The target is the Tir chaperone protein (CesT) from Pseudovibrio.

Target sequence: MPQMTPQALMVKLGLDGEGAPVLNKDGGYSLRVDHTEIRIRVYGKRLKIMAYLSETAQIPQHLMVQMLLENHSAKNNYTFIPVSLGPPAVVSCIALQGLDLAELRAFIAEFKEVVGTWKAKFTAASDHRETCETQELS

Starting binder sequence: MKFFKFFDLAENEDPATREAAAMYLIFIIKAFREASKTPEVQKLAKDFLKELLEFIKNGKSIKELRKLAERYFKRFKDAMSDEDFEEVLEMI

The predicted pose of the binder on its target:
């Protein structure tokens, strides 16, 4: 199988996907999947993707604990990065060696599921700020 | 390097900042583990995670967490090619 360059992968991703990745001035790409902006950047032999999980920097304590526990798990290919001065994010990395379009799409799709799940958790936590409707059977 | 920026900003010892430091260091450990498949790097990553968790359990300060990471950076540097090591440093 011929190895595609990262640039060729980005072009092909845009031809068949929900939208073309946009090359930023810093050399990374921005891709919108549904309502989620995914940032893609190449670091040598690896591709890193990132998405913010919330618009605010504040992380509810119960979510902070869950994020730490998930980071400890050896099973996950994604990692949470809390930014003490910025919004919480999730990142994942994949090797470029032998990466084809189908593998890249699967990688992004799996990542999008994690992002969607955690955005929903942050939204639910934000709704509790009004203190009126806290009861889910949790 | 974002590592130094994070830890310079994280000098306060509140619980949320300590948890953020732990999350970041776990990301760093994973980045090194993924960058090199050699048994030596895999062992270093495992040892680093084990010590990190022990430091957190024992209430070590953020300054001590930083020093732990810096000790492991030297070990990873010695166990990896300069190219691979520098790639991880740019990514983290």
């Amino acid at each position: 199988m011929p190895q595609m360059t990262p640039q060729a992968l980005m072009v092909k991703l845009g031809l068949d996907g929900e939208g073309a990745p946009v090359l930023n001035k810093d050399g990374g790409y921005s891709l919108r999947v549904d309502h989620t902006e995914i940032r893609i950047r190449v670091y040598g032999k690896r591709l890193k993707i990132m998405a913010y999980l919330s618009e605010t920097a504040q992380i509810p304590q119960h979510l902070m604990v869950q994020m730490l526990l998930e980071n400890h798990s050896a099973k996950n290919n994604y990692t949470f990065i809390p930014v003490s001065l910025g919004p919480p994010a999730v990142v994942s990395c994949i090797a470029l060696q032998g990466l084809d379009l189908a593998e890249l799409r699967a990688f992004i799709a799996e990542f999008k599921e994690v992002v969607g799940t955690w955005k929903a958790k942050f939204t639910a936590a934000s709704d509790h700020r009004e203190t009126c409707e806290t009861q889910e059977l949790s | 390097m974002k590592f130094f920026k994070f830890f310079d900003l994280a000098e306060n010892e509140d619980p949320a900042t300590r948890e953020a430091a732990a999350m970041y260091l776990i990301f760093i450990i994973k980045a090194f583990r993924e960058a090199s498949k050699t048994p030596e790097v895999q062992k270093l990553a495992k040892d680093f995670l084990k010590e990190l968790l022990e430091f957190i359990k024992n209430g070590k300060s953020i300054k001590e967490l930083r020093k732990l990471a810096e000790r492991y950076f030297k070990r990873f540097k010695d166990a990896m090619s300069d190219e691979d090591f520098e790639e991880v440093l740019e990514m983290i």

All structures and binding outcomes here are computer predictions, not measurements.

## Variant 1: A35D

Is the binder mutation A35D a gain, a loss or neutral for predicted binding, compared with the starting design?

Result: A large predicted loss. In helix 2 of the binder, A35 only grazes target R46. Aspartate might seem a natural partner for arginine, but the variant cannot be placed on the target with confidence, so there are no reliable new contacts to explain the loss. The starting design remains the running best.

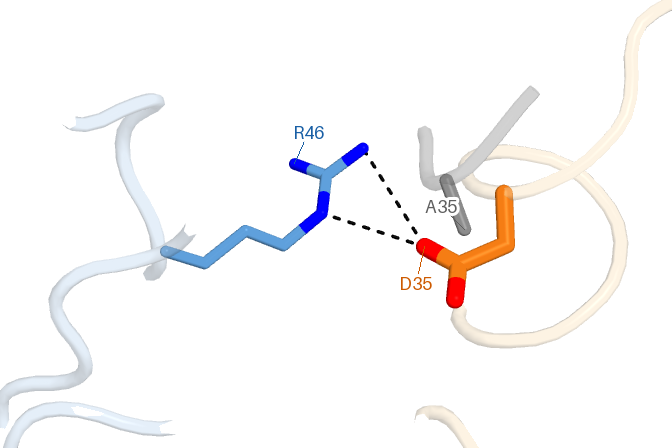
Binder mutation A35D beside target R46, with the old side chain in gray, the new one in orange and the target residue in blue. Throughout, dashed lines are the polar contacts of just the one model drawn; some don't hold up in repeat predictions, and the text doesn't count them.

## Variant 2: A16S

Would A16S, in helix 2, be expected to give a better binder than the running best?

Result: Yes, a better binder is predicted. Serine adds a hydroxyl group, yet it only brushes target M64, just as alanine does. Elsewhere, binder L49 comes to rest against target H72. A small shift in how the binder sits may be responsible, but the contacts at position 16 do not explain the gain. A16S is carried forward.

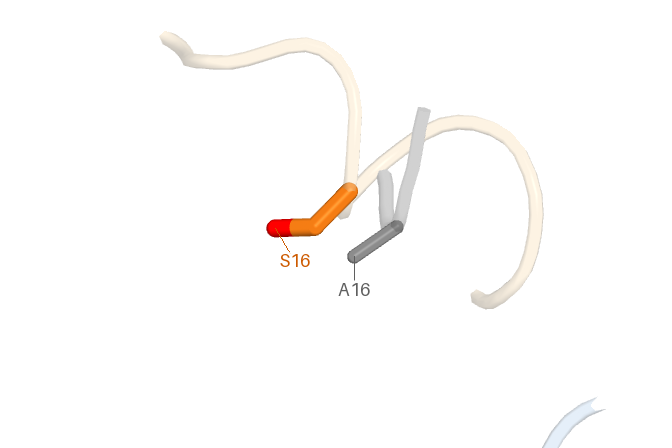
Binder mutation A16S, with no target residue near enough to be drawn.

## Variant 3: Y24F

Up, down or flat: where does predicted binding go after Y24F in the binder's helix 2?

Result: Far down. Binder Y24 lies against target P82, and phenylalanine keeps that contact. The mutation removes only the hydroxyl group, which suggests that this group matters, although the contacts do not show why. Y24 stays.

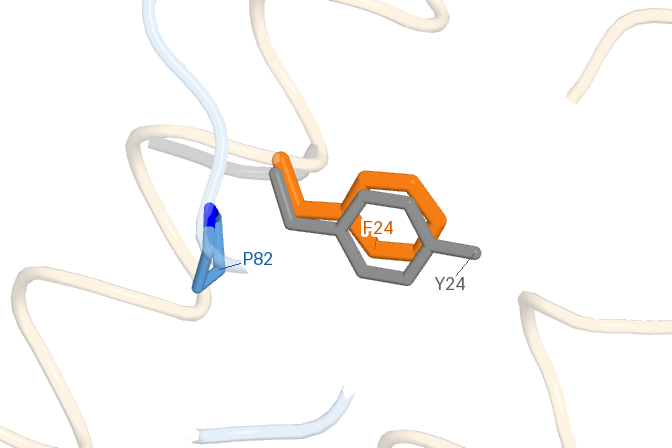
Binder mutation Y24F next to target P82.

## Variant 4: A35D with S16 present

What is your best estimate: does A35D strengthen, weaken or preserve binding now that the binder carries A16S?

Result: It weakens binding greatly, by this prediction. Where A35 has only a glancing contact with target R46, D35 forms a salt bridge with it. Binder L9 also gains a contact with target L85, while binder E19 loses one with target L68.

Aspartate thus fares badly both with and without A16S. Perhaps the salt bridge cannot repay the cost of drawing a charge out of water, or aspartate supports the helix less well than alanine. The mutation is dropped.

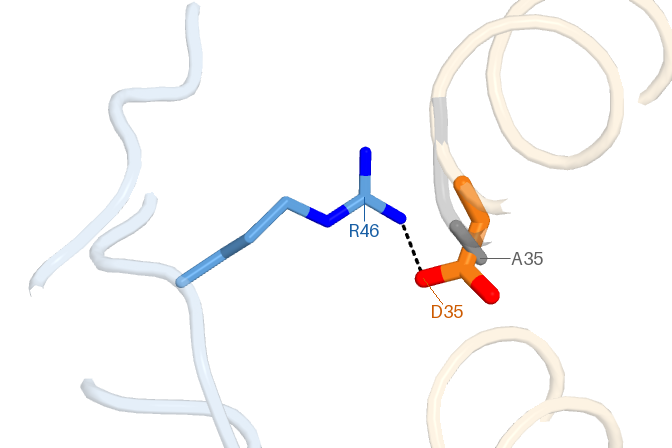
Binder mutation A35D, shown with target R46.

## Variant 5: Y24M

How would you label the predicted effect of binder mutation Y24M on binding: gain, loss or neutral?

Result: A large predicted loss. The tyrosine ring rests on target P82, whereas methionine only skims target I81 and P82. A backbone hydrogen bond between binder M23 and target N71 disappears. Binder K2 also no longer sits near the like charge of target K48, but any relief from that is not enough.

Aromatic rings often stack well on proline, yet phenylalanine also fares poorly here, so the position appears to need both the ring and the hydroxyl. The running best keeps Y24.

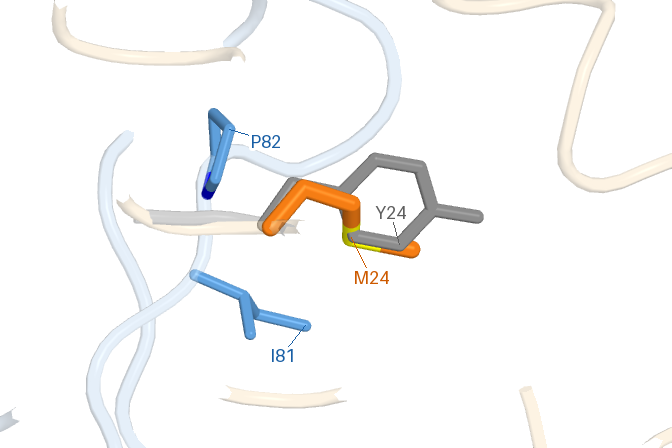
Binder mutation Y24M with target I81 and P82.

## Variant 6: F6V

If you ordered F6V, a mutation in helix 1, should you expect a better binder than the running best?

Result: No, a far worse binder is predicted. Binder F6 spans target P82, S84 and L85, and the shorter valine reaches only L85. Binder Y24 also shifts from target P82 to I81, and binder K2 is no longer close to target K48. The large ring probably both covers this patch and helps hold Y24 in place. F6 is retained.

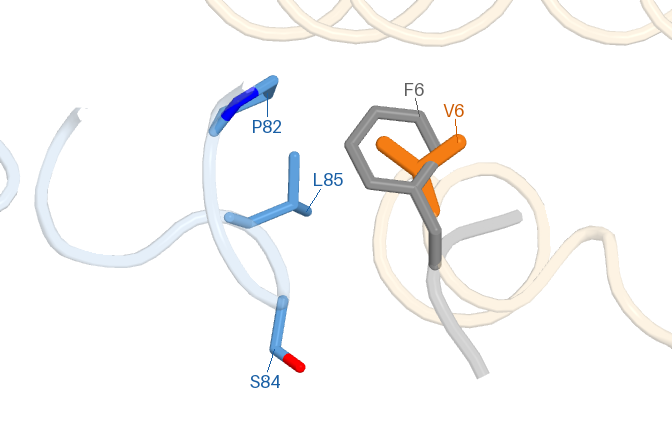
Binder mutation F6V with target P82, S84 and L85.

## Variant 7: L53A

Is modelled binding up, down or flat after L53A in the binder's helix 3?

Result: About flat. L53 leans on target H72, while alanine makes no lasting contact with the target. Binder L49 also loses touch with H72, but binder I26 now meets it. That replacement may explain why trimming the leucine costs so little. With no clear gain, L53A is not kept.

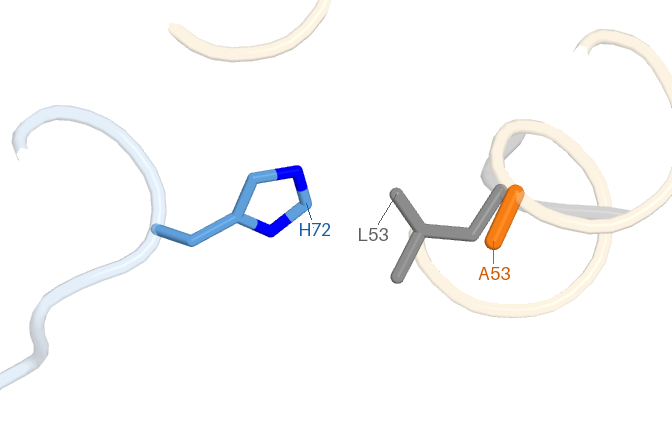
Binder mutation L53A near target H72.

## Variant 8: D84S

Would you estimate that D84S, in the binder's helix 5, strengthens, weakens or preserves binding?

Result: It weakens binding, by this estimate. D84 forms a salt bridge with K45 in a target loop. Serine is shorter and uncharged, and it finds no steady partner on the target. The lost charge pair is the likely cause, and D84 stays.

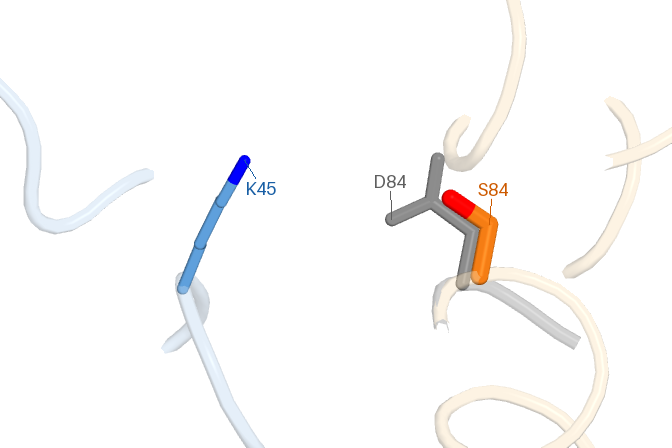
Binder mutation D84S near target K45.

## Variant 9: I26Y

Gain, loss or neutral: which describes predicted binding for I26Y in the binder's helix 2?

Result: A predicted gain. I26 touches target N71. Tyrosine keeps that contact, extends along the target helix to L68 and H72, and forms a hydrogen bond with H72. Nearby, binder F27 gains a contact with target K48, and binder K30 gains a hydrogen bond to target T79.

Tyrosine seems to suit this partly polar surface because it offers a broad ring for packing and a hydroxyl for hydrogen bonding. I26Y joins A16S in the running best.

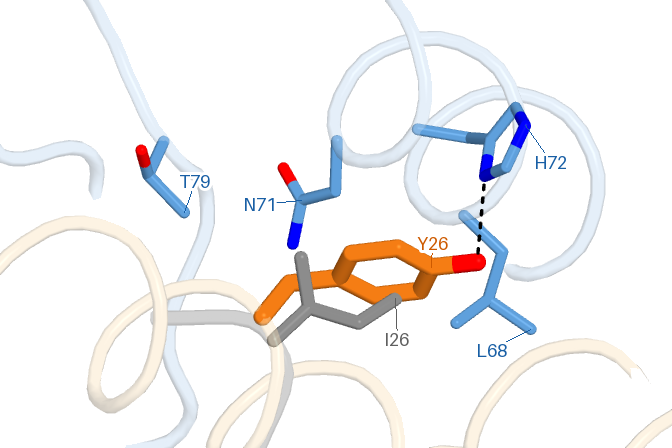
Binder mutation I26Y among target L68, N71, H72 and T79.

## Variant 10: A20K

Would ordering A20K, in helix 2, be predicted to get you a better binder than the running best?

Result: Yes, the prediction is a better binder. A20 contacts only target P82. Lysine preserves that contact, reaches target I59 and forms a hydrogen bond to the backbone of target A57.

No salt bridge appears, so the benefit probably comes from reach: lysine's hydrocarbon stem can lie along nonpolar residues while its amino group donates a hydrogen bond. A20K is carried forward with A16S and I26Y.

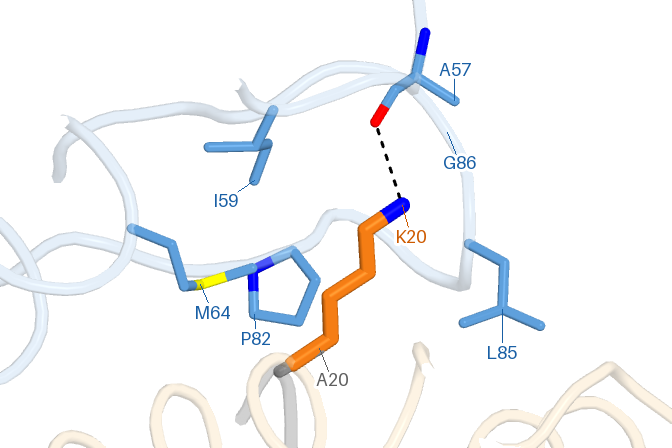
Binder mutation A20K with target A57, I59, M64, P82, L85 and G86.

## Variant 11: E87D

Up, down or flat: what happens to computed binding after E87D in the binder's helix 5?

Result: It stays roughly flat. In the running best, E87 sits against target G44. Aspartate carries the same charge on a shorter side chain and touches both target Y43 and G44. The added contact apparently contributes little, and the running best is unchanged.

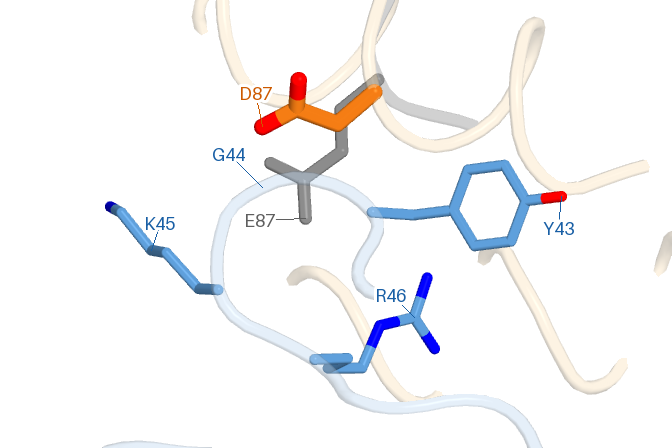
Binder mutation E87D beside target Y43, G44, K45 and R46.

## Variant 12: E90V

By your best estimate, does E90V in the binder's helix 5 strengthen, weaken or preserve binding?

Result: It is predicted to preserve binding. E90 hardly reaches target Y43, whereas valine settles against it. A nonpolar side chain is a reasonable neighbor for an aromatic ring, but the benefit may be small, or offset by valine's weaker preference for helices. E90V is not adopted.

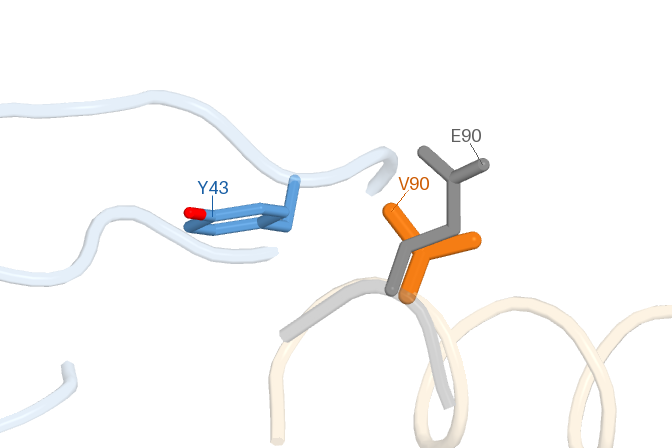
Binder mutation E90V next to target Y43.

## Variant 13: E87N

Should binder mutation E87N be labelled a gain, a loss or neutral for predicted binding?

Result: Neutral, in the prediction. Like aspartate, asparagine keeps the glutamate's contact with target G44 and adds one with target Y43, this time without a negative charge. All three residues perform similarly, which suggests that neither charge nor exact length is critical here. E87 remains.

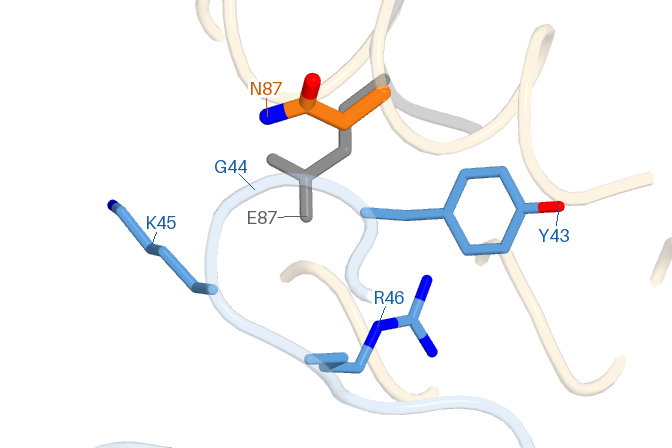
Binder mutation E87N beside target Y43, G44, K45 and R46.

## Variant 14: E34M

Is E34M, in helix 2, expected to make a better binder than the running best?

Result: No, an equivalent binder is predicted. Binder E34 forms a salt bridge with target R46. Methionine gives that up, but lies against target R46 and C93 and makes a backbone hydrogen bond with R46. Meanwhile, binder A31 loses its own backbone hydrogen bond to that arginine. The new packing appears to balance the lost charge pair, and E34M is set aside.

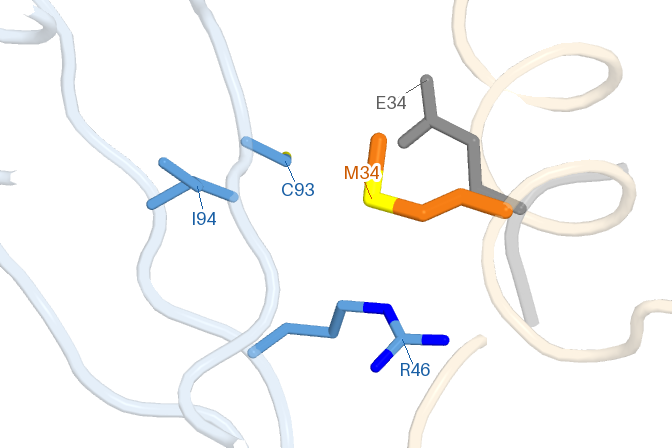
Binder mutation E34M with target R46, C93 and I94.

## Variant 15: A22V

After A22V in the binder's helix 2, is predicted binding up, down or flat?

Result: Essentially flat. Valine turns alanine's faint contact with target L68 into a firmer one. However, binder Y26 loses its contact with L68, and binder L49 parts from target H72. The extra bulk seems to redistribute packing without improving it, so A22 stays.

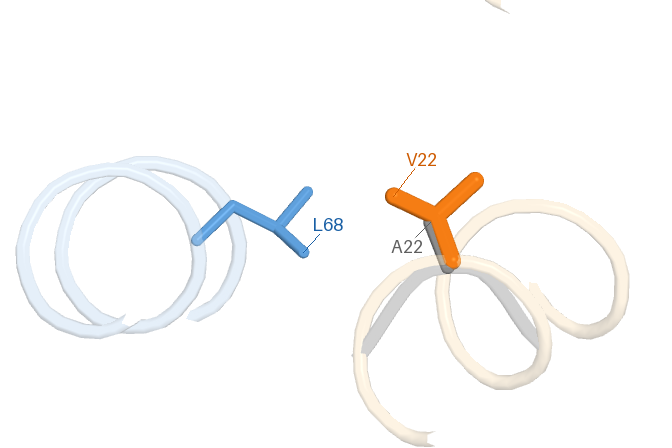
Binder mutation A22V next to target L68.

## Variant 16: E19R

What would you estimate for E19R in the binder's helix 2: is binding strengthened, weakened or preserved?

Result: Preserved, by this estimate. Glutamate and arginine both rest against target M64 and L68. These nonpolar partners probably engage the hydrocarbon portion of either side chain, which would explain why reversing the charge matters so little. E19R is not carried forward.

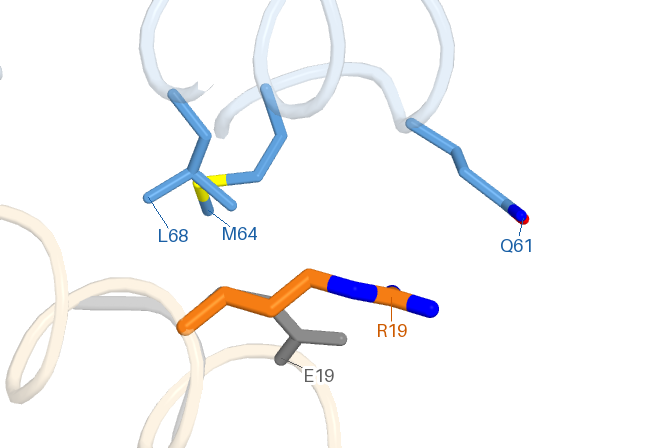
Binder mutation E19R with target Q61, M64 and L68.

## The final design

The best design overall carries A16S, A20K and I26Y. It is predicted to bind far better than the starting design, and its interface is modelled with confidence.

Final binder sequence: MKFFKFFDLAENEDPSTREKAAMYLYFIIKAFREASKTPEVQKLAKDFLKELLEFIKNGKSIKELRKLAERYFKRFKDAMSDEDFEEVLEMI

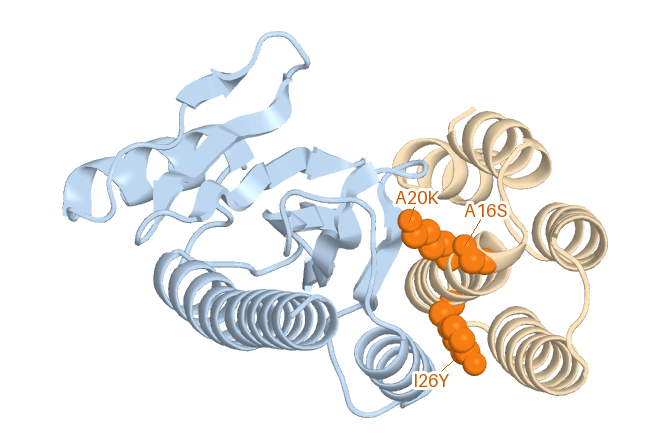
The whole final complex, with the target in pale blue, the binder in pale orange and the side chains that differ from the start as orange spheres.

## What this target wants from a binder

The binder's helix 2 carries most of the modelled interface. The predictions favor tyrosine at position 26, covering target L68, N71 and H72, and lysine at position 20, reaching target I59 and the backbone of A57. They also favor serine over alanine at position 16, for no evident reason. Binder M23 and F27 supply hydrophobic packing around target I81, binder K30 hydrogen-bonds to the backbone of target N71, and binder M91 in helix 5 meets target Y43, R46 and C93, though no variant tests these positions.

Around target P82, the predictions strongly favor keeping the binder's aromatic F6 and Y24, including the tyrosine hydroxyl. They also favor acidic D84 opposite target K45. The binder changes to avoid are shrinking F6 to valine, replacing Y24 with phenylalanine or methionine, exchanging D84 for serine, and putting aspartate in place of the small A35, even when it can form a salt bridge.

Binder positions 19, 22, 34, 53, 87 and 90 tolerate the substitutions tried, with no clear predicted benefit. An added contact alone is therefore not enough. At positions 20 and 26, what the predictions favor is a larger side chain that keeps its existing contact while adding both packing and a hydrogen bond.